Substitutions in a minibinder against a Brevibacillus YolD-like family protein

Target sequence: MASKIDDLFAMKFMLPEHVAALAEHAYESTLVPRPVLEDDEMAEINRVICTSMNEDFAVTVRYWKETRRGYGEIRQMWGVVERVDTVRKQIKVANDAEFAWIDMRNITAVLA

Starting minibinder: QALSREERKEILKERLEILMQMMQRRRRRRRRRRARRRRRSARARRAAAAAAAGAAADEEDALMVAEFQPLLQMLWQL

Modelled complex:
Amino acid sequence: MASKIDDLFAMKFMLPEHVAALAEHAYESTLVPRPVLEDDEMAEINRVICTSMNEDFAVTVRYWKETRRGYGEIRQMWGVVERVDTVRKQIKVANDAEFAWIDMRNITAVLA
Amino acid sequence: QALSREERKEILKERLEILMQMMQRRRRRRRRRRARRRRRSARARRAAAAAAAGAAADEEDALMVAEFQPLLQMLWQL
């Protein structure tokens, strides 16, 4: 069947738009919806947030960031929890180089 | 008389802000003490570390954190 050789040839001579489409599909396949946490997971996250803010030690905050509609990737931020915005439900995490405001509803873990 | 859901939210937010301000004032004082001591000799740095360790056993800080944590979780769920 000549189709097997034709398939190999087509794969070798991919157009730029086909390469971009495959790359976009591959990226999108790595995305996850916003994680939902159990109450005990939330309590542990809150405990570490409070401890970092009170005792001034750095933590790694793992959080979900939407990059496509309803889907996103897990990112990390290293720093000390500086304060909480109770209206926006965000925490400010800062180190010597940068700071970020992270939505508490998107946090998946806070590691000491 | 029972408070409305919105009134409970506002009281919760107010208490969280008060606790956070108290924690921030204490943290700012510790940071200023550490910064002053880092500009001084190694001997002064050892004295500051010992004093900070003593202050770290502060029961008032532990009680504030213990109150703050569950209130924050309640706000998160609202």
């Amino acid at each position: 069947m000549a189709s097997k050789i034709d398939d190999l040839f087509a794969m070798k001579f991919m157009l730029p738009e086909h390469v971009a489409a495959l790359a976009e599909h591959a990226y999108e396949s790595t995305l996850v919806p916003r994680p939902v946490l159990e109450d005990d997971e939330m309590a542990e996250i809150n405990r570490v947030i409070c401890t970092s803010m009170n005792e001034d030690f750095a933590v790694t905050v793992r959080y979900w960031k939407e990059t496509r509609r309803g889907y996103g990737e897990i990112r990390q931020m290293w720093g000390v929890v500086e304060r909480v915005d109770t209206v926006r439900k965000q925490i400010k995490v800062a180190n010597d180089a940068e700071f970020a405001w992270i939505d508490m509803r998107n946090i998946t873990a806070v590691l000491a | 008389q029972a408070l409305s859901r919105e009134e409970r939210k506002e009281i919760l937010k107010e208490r969280l802000e008060i606790l956070m301000q108290m924690m921030q004032r204490r943290r700012r004082r510790r940071r200023r003490r550490r910064a002053r001591r880092r500009r001084r000799s190694a001997r002064a740095r050892r004295a500051a570390a010992a004093a900070a360790a003593g202050a770290a056993a502060d029961e008032e800080d532990a009680l504030m954190v213990a109150e703050f944590q569950p209130l924050l979780q309640m706000l998160w769920q609202l």

All structures and binding effects here are model predictions, and experiments might show otherwise.

The first mutant had glutamine in place of Glu17, glutamate in place of Arg27 and leucine in place of Val65. It ranked far worse, with no reliable bound structure. In the parent sequence, Glu17 hydrogen-bonded to target Thr86, Val65 rested on target Asn54, and Arg27 formed a salt bridge with target Glu82. Any of these could have been disturbed, although the charge reversal beside Glu82 looked the harshest.

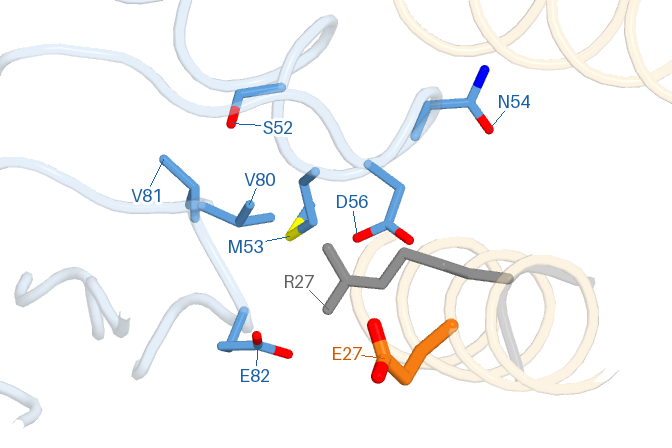
Glutamate in place of Arg27, overlaid on the parent pose near target Met53, Asp56 and Glu82, with the old side chain gray, the new one orange and target residues blue. The close-ups each come from a single predicted structure, whose polar contacts are dashed; only those that persist from model to model count as bonds in the text.

Arginine in place of Met20, threonine in place of Leu75 and arginine in place of Trp76 were strongly disfavored by the calculation. No dependable pose emerged. Met20 had lain against target Met53, Arg83 and Val84, Leu75 against Thr86, and Trp76 against a largely greasy patch including Met42, Ile45 and Met104. Putting charges on these surfaces was probably costly.

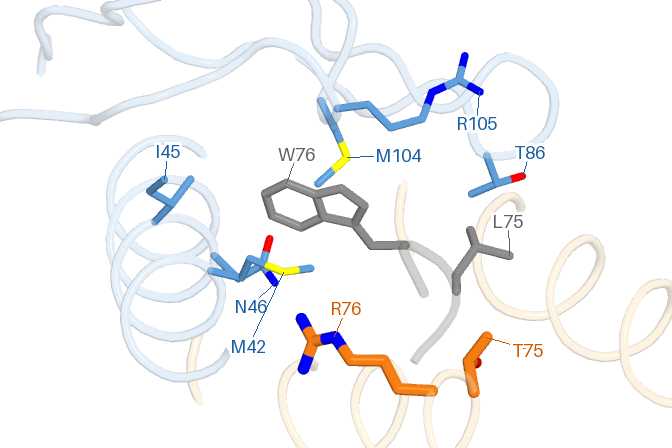
Arginine in place of Trp76 and threonine in place of Leu75, overlaid on the parent pose near target Met42, Thr86 and Met104.

With glutamate in place of Arg27 as the only substitution, computed binding fell sharply and the binder could not be placed reliably. Besides pairing with target Glu82, the arginine had touched Asp56 and hydrogen-bonded to the backbone of Met53, Val81 and Glu82. Glutamate cannot donate those bonds and would likely be repelled by both acids. This substitution alone could account for the first mutant's result.

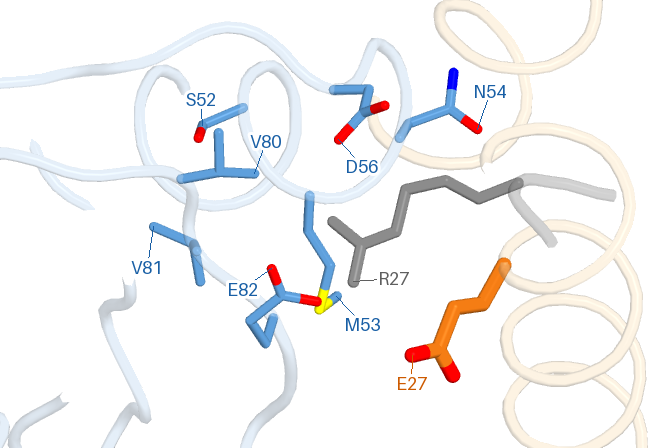
Glutamate in place of Arg27, overlaid on the parent pose beside target Asp56, Val81 and Glu82.

Leucine in place of Gln24 ranked better. On the binder's first helix, a hydrogen bond to the backbone of target Glu82 gave way to packing against Met53, suggesting that nonpolar contact was worth more here. Elsewhere, binder Gln69 gained a backbone hydrogen bond with target Asn46, and binder Met23 lost contact with Asn54. This mutant became the parent sequence.

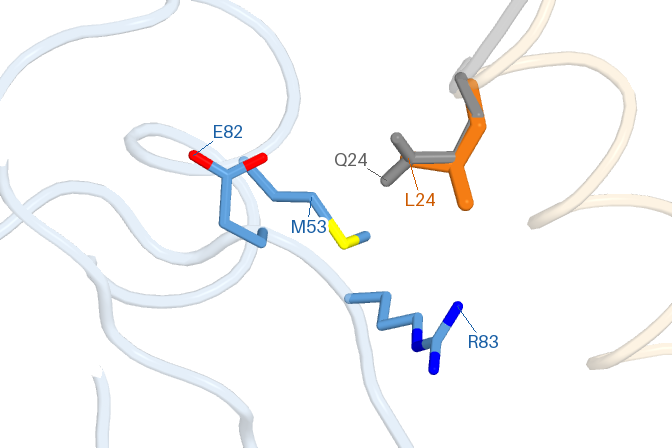
Leucine in place of Gln24, with target Met53, Glu82 and Arg83.

Computed binding went down with valine in place of Leu72, on the second helix. Leucine had reached target Asn46, Val84 and Met104, whereas valine touched only Asn46 and Cys50. The shorter side chain apparently left the hydrophobic surface of Val84 and Met104 underfilled.

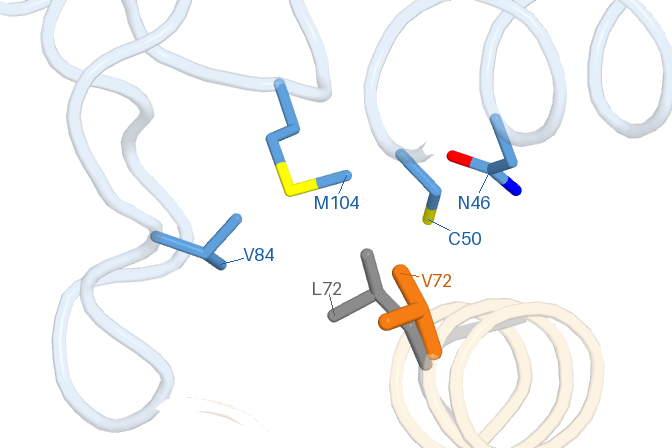
Valine in place of Leu72, among target Asn46, Cys50, Val84 and Met104.

A mutant with asparagine in place of Leu72, tyrosine in place of Leu75 and leucine in place of Trp76 ranked much worse and had no trustworthy pose. Together, the replaced residues had covered target Asn46, Val84, Thr86, Lys89 and Met104. A short, polar side chain at 72 was a plausible liability, but the three effects could not be separated.

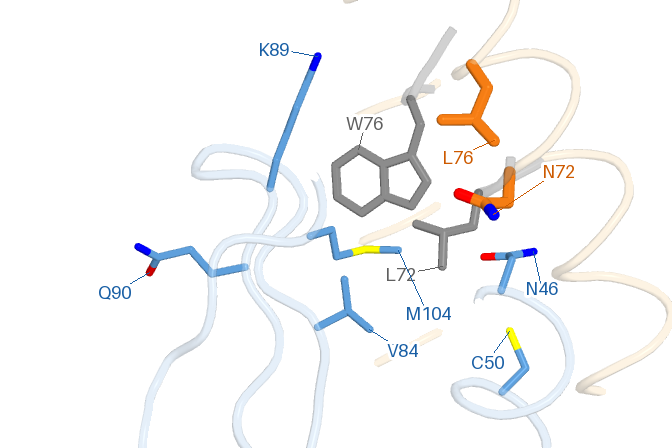
Leucine in place of Trp76 and asparagine in place of Leu72, overlaid on the parent pose near target Val84, Lys89 and Met104.

Isoleucine in place of Leu78 left computed binding essentially unchanged. At the binder's C-terminus, either side chain only grazed target Lys89, so the difference in branching probably mattered little. A few contacts shifted elsewhere, and the parent sequence was kept.

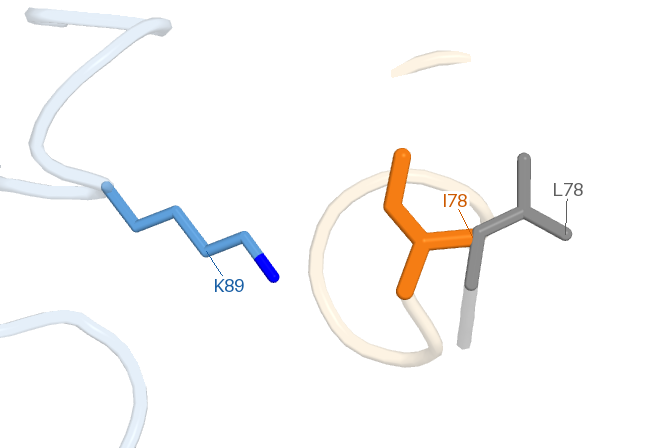
Isoleucine in place of Leu78, beside target Lys89.

Glutamate in place of Trp76 was expected to reduce affinity greatly, and the complex could no longer be modelled with confidence. The tryptophan had rested on target Lys89 and Met104. Although an acid might in principle pair with the lysine, this site seemed to need nonpolar cover for the methionine more.

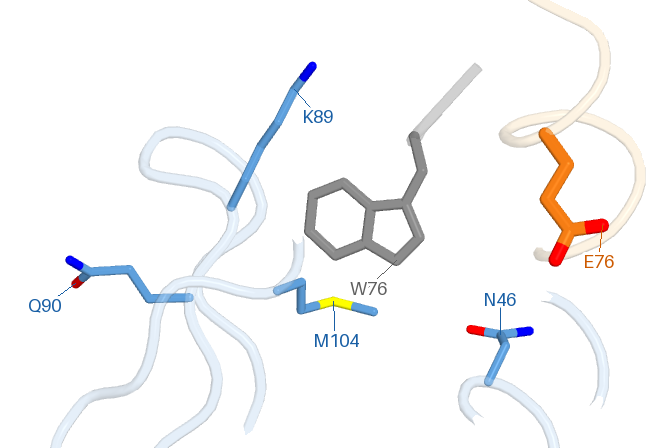
Glutamate in place of Trp76, overlaid on the parent pose near target Lys89 and Met104.

The calculation strongly disfavored glutamine in place of Leu24, glutamate in place of Arg31 and histidine in place of Arg34, yielding no credible pose. The glutamine undid the earlier substitution against target Met53. Arg31 had formed salt bridges with target Asp56 and Glu82, and Arg34 with Asp56. An acid and a mostly neutral histidine were presumably poor partners for that negative patch.

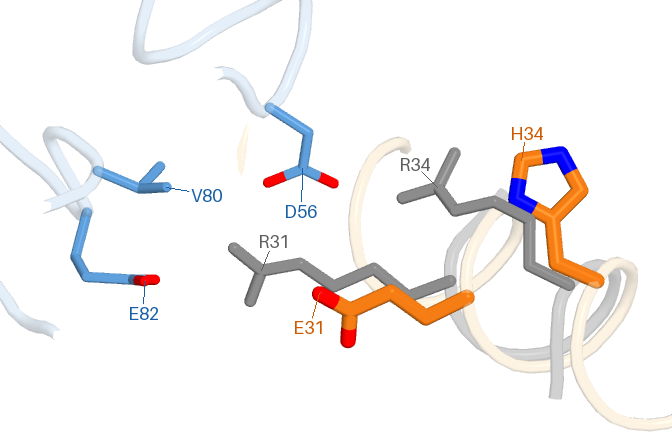
Glutamate in place of Arg31 and histidine in place of Arg34, overlaid on the parent pose near target Asp56 and Glu82.

Glutamine in place of Met20, leucine in place of Phe68 and tyrosine in place of Gln69 together ranked worse. Gln20 kept the contacts with target Arg83 and Val84, adding Met53 and a hydrogen bond to the Val84 backbone. Leu68 retained target Cys50 but lost Met53, while Tyr69 lay along Asn46, Arg47 and Cys50 without the backbone bond to Asn46. The losses on the second helix may have outweighed the gains.

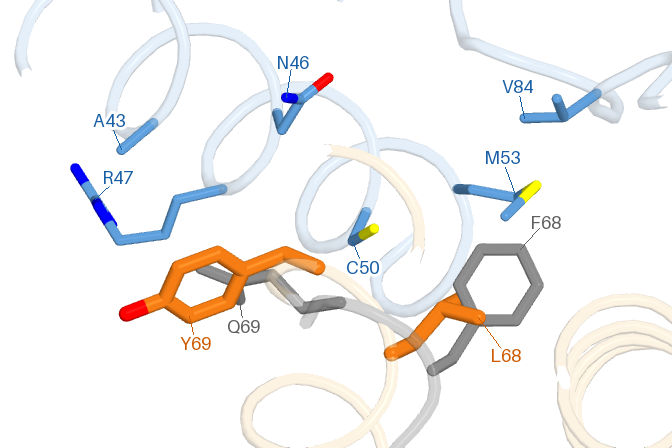
Tyrosine in place of Gln69 and leucine in place of Phe68, near target Asn46, Arg47, Cys50 and Met53.

With phenylalanine in place of Leu16, lysine in place of Arg34 and glutamate in place of Gln69, computed binding dropped steeply. Phe16 added target Val84 to its contact with Thr86. Lys34, though still positive, did not hold the salt bridge to target Asp56, and Glu69 lost both Cys50 and the backbone bond to Asn46. These losses may have contributed, but did not clearly explain so large a drop.

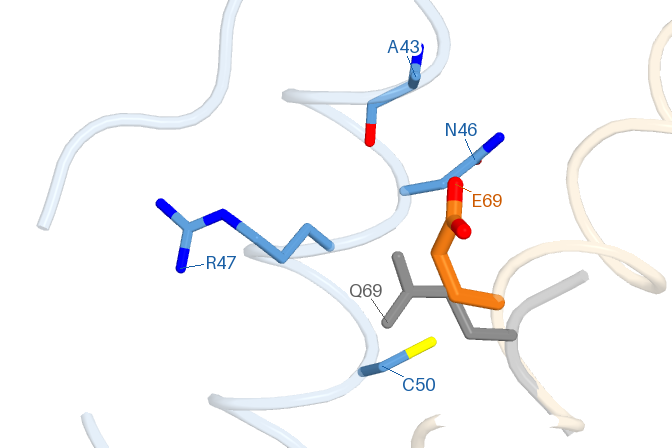
Glutamate in place of Gln69, near target Asn46, Arg47 and Cys50.

Valine in place of Ile18, glutamine in place of Met20 and leucine in place of Trp76 were favored by the calculation. Position 18 had no lasting contact with the target. Gln20 again reached target Met53 and the Val84 backbone, while Leu76 kept Lys89 and Met104 and added Met42. Binder Phe68 also gained target Val84. Gln20 and Leu76 had each appeared in a poorer mutant, which suggested that the accompanying substitutions were responsible there, though neither was tested alone. All three were carried into the new parent sequence.

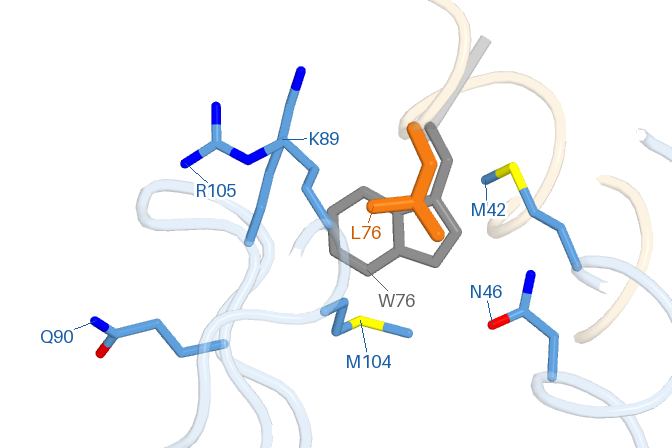
Leucine in place of Trp76, with target Met42, Lys89 and Met104.

Tyrosine in place of Arg30, asparagine in place of Asp61 and aspartate in place of Leu76 ranked far worse, leaving the binding mode uncertain. Arg30 had hydrogen-bonded to the backbone of target Asn54, a residue that binder Asp61 only brushed. Aspartate at 76 put an acid by target Met104, as the earlier glutamate had, and was a likely cause.

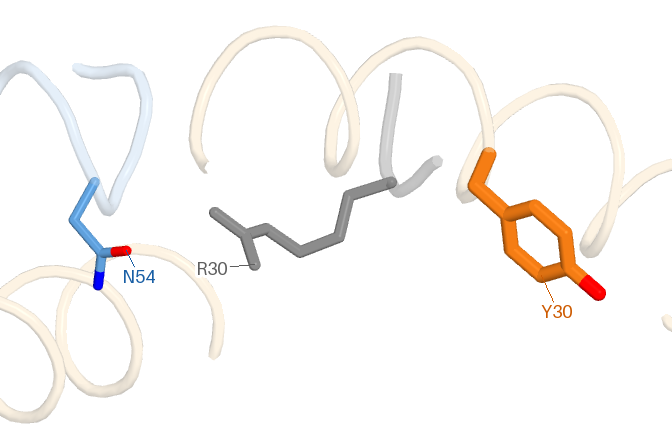
Tyrosine in place of Arg30, overlaid on the parent pose beside target Asn54.

Asparagine in place of Lys13, glutamate in place of Arg30 and arginine in place of Gln73 were expected to reduce affinity severely. No convincing pose was found. Lys13 had been marginal, but glutamate at 30 could not donate the bond to target Asn54. Gln73 had fitted against target Met42 and Ala43 and hydrogen-bonded to Asn46, where arginine may have been too large.

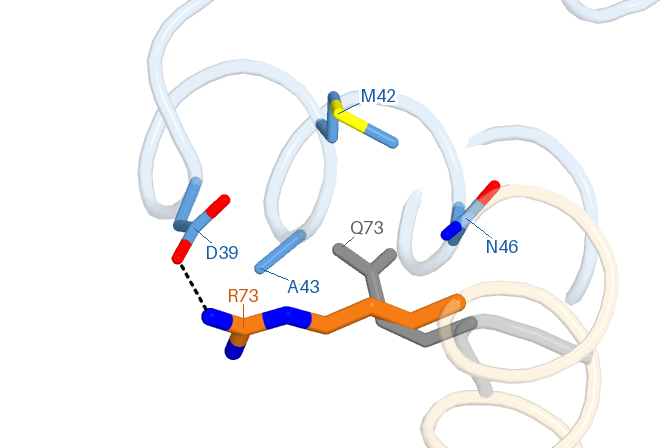
Arginine in place of Gln73, near target Asp39, Met42, Ala43 and Asn46.

Computed binding went up with glutamate in place of Lys9, valine in place of Lys13 and glycine in place of Arg43. Position 9, previously out of contact, formed a salt bridge with target Lys89. Val13 settled against target Thr86, which the lysine had only skimmed, and binder loop position 43 stayed clear of the target. Binder Leu75 also gained target Lys89, and binder Gln77 bonded to Asp39. Better charge matching and packing plausibly both helped, and this mutant became the parent sequence.

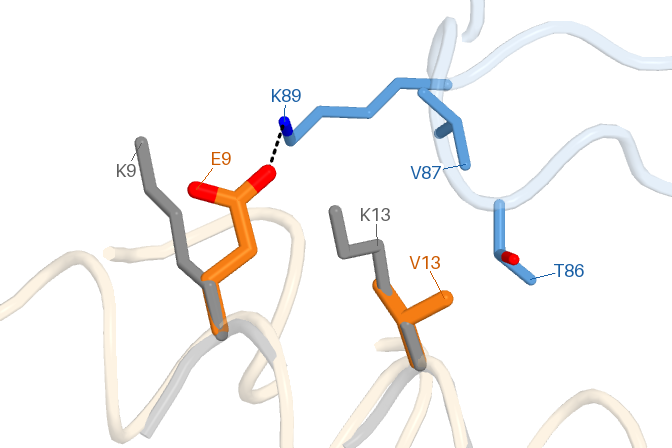
Valine in place of Lys13 and glutamate in place of Lys9, with target Thr86, Val87 and Lys89.

Aspartate in place of Gln20, asparagine in place of Met23 and proline in place of Val65 ranked much worse, without a reliable complex. Met23 had been peripheral, but the short, charged aspartate could not reproduce the hydrogen bond from Gln20 to the backbone of target Val84. Proline may also have distorted the second helix where it met target Asn54.

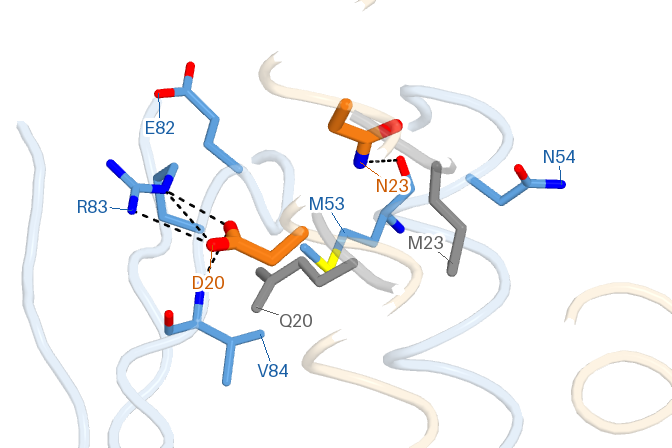
Aspartate in place of Gln20 and asparagine in place of Met23, near target Met53, Asn54 and Val84.

The calculation disfavored phenylalanine in place of Leu16, glutamine in place of Arg34 and phenylalanine in place of Leu76. Phe16 again reached target Val84, but Gln34 gave up the salt bridge to Asp56. Phe76 kept target Met104 and traded Lys89 for Ile45, Asn46 and Ile49. Binder Glu9 lost its salt bridge, and binder Leu24 and Phe68 lost packing, so the added bulk may have shifted the helices.

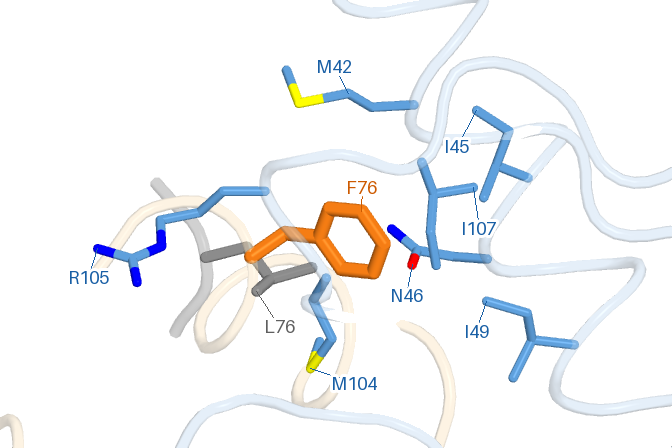
Phenylalanine in place of Leu76, among target Ile45, Asn46, Ile49 and Met104.

With aspartate in place of Glu9, arginine in place of Glu17 and isoleucine in place of Arg27, computed binding fell greatly and the pose was unresolved. Glu17 had scarcely met target Thr86, and the shorter acid at 9 might not have reached Lys89. The likeliest cause was isoleucine, which could supply neither the salt bridge nor the hydrogen bonds of Arg27.

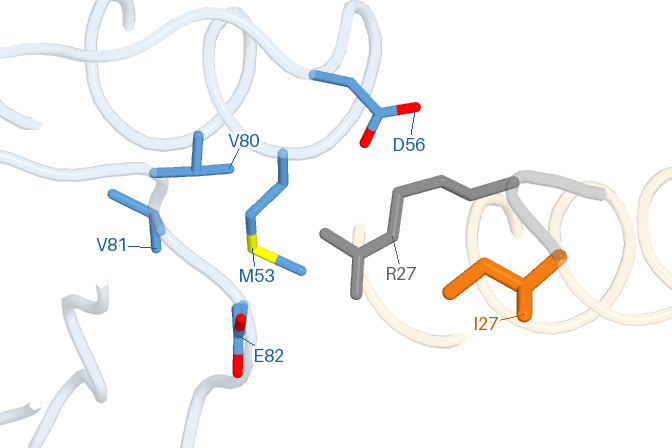
Isoleucine in place of Arg27, near target Met53, Asp56, Val81 and Glu82.

The best design carried Glu9, Val13, Val18, Gln20, Leu24, Gly43 and Leu76. It ranked far better than the starting minibinder and had a confidently predicted interface.

Final sequence: QALSREEREEILVERLEVLQQMMLRRRRRRRRRRARRRRRSAGARRAAAAAAAGAAADEEDALMVAEFQPLLQMLLQL

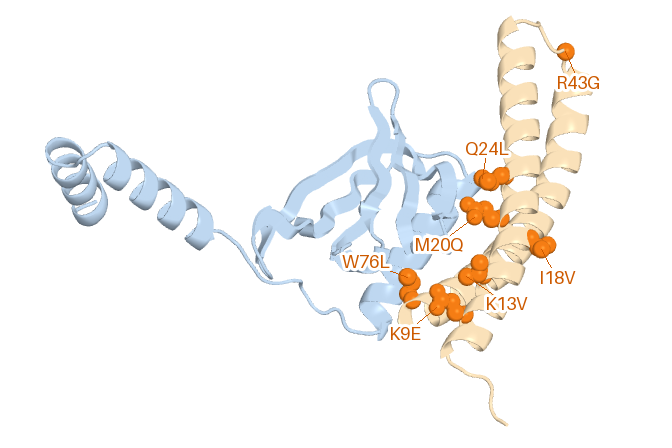
The whole final complex, with the target pale blue, the binder pale orange and side chains that differ from the start as orange spheres.

The predictions favored a positive face toward target Asp56 and Glu82. Arginine at binder position 27 had the clearest support, while evidence for the arginines at 30, 31 and 34 came from combined substitutions. They also favored nonpolar packing, with leucine at 24 on target Met53 and leucines at 72 and 76 on Met104. The best design paired these with Phe68 over target Cys50, Met53 and Val84, glutamines at 20, 69 and 73 for hydrogen bonding, Val13, Leu16 and Leu75 around target Thr86, and Glu9 opposite Lys89. The substitutions to avoid, by the calculation, were an acid at 27 or 76 and a shorter side chain at 72, and less certainly a charge at 20 or the loss of arginine at 30, 31 or 34.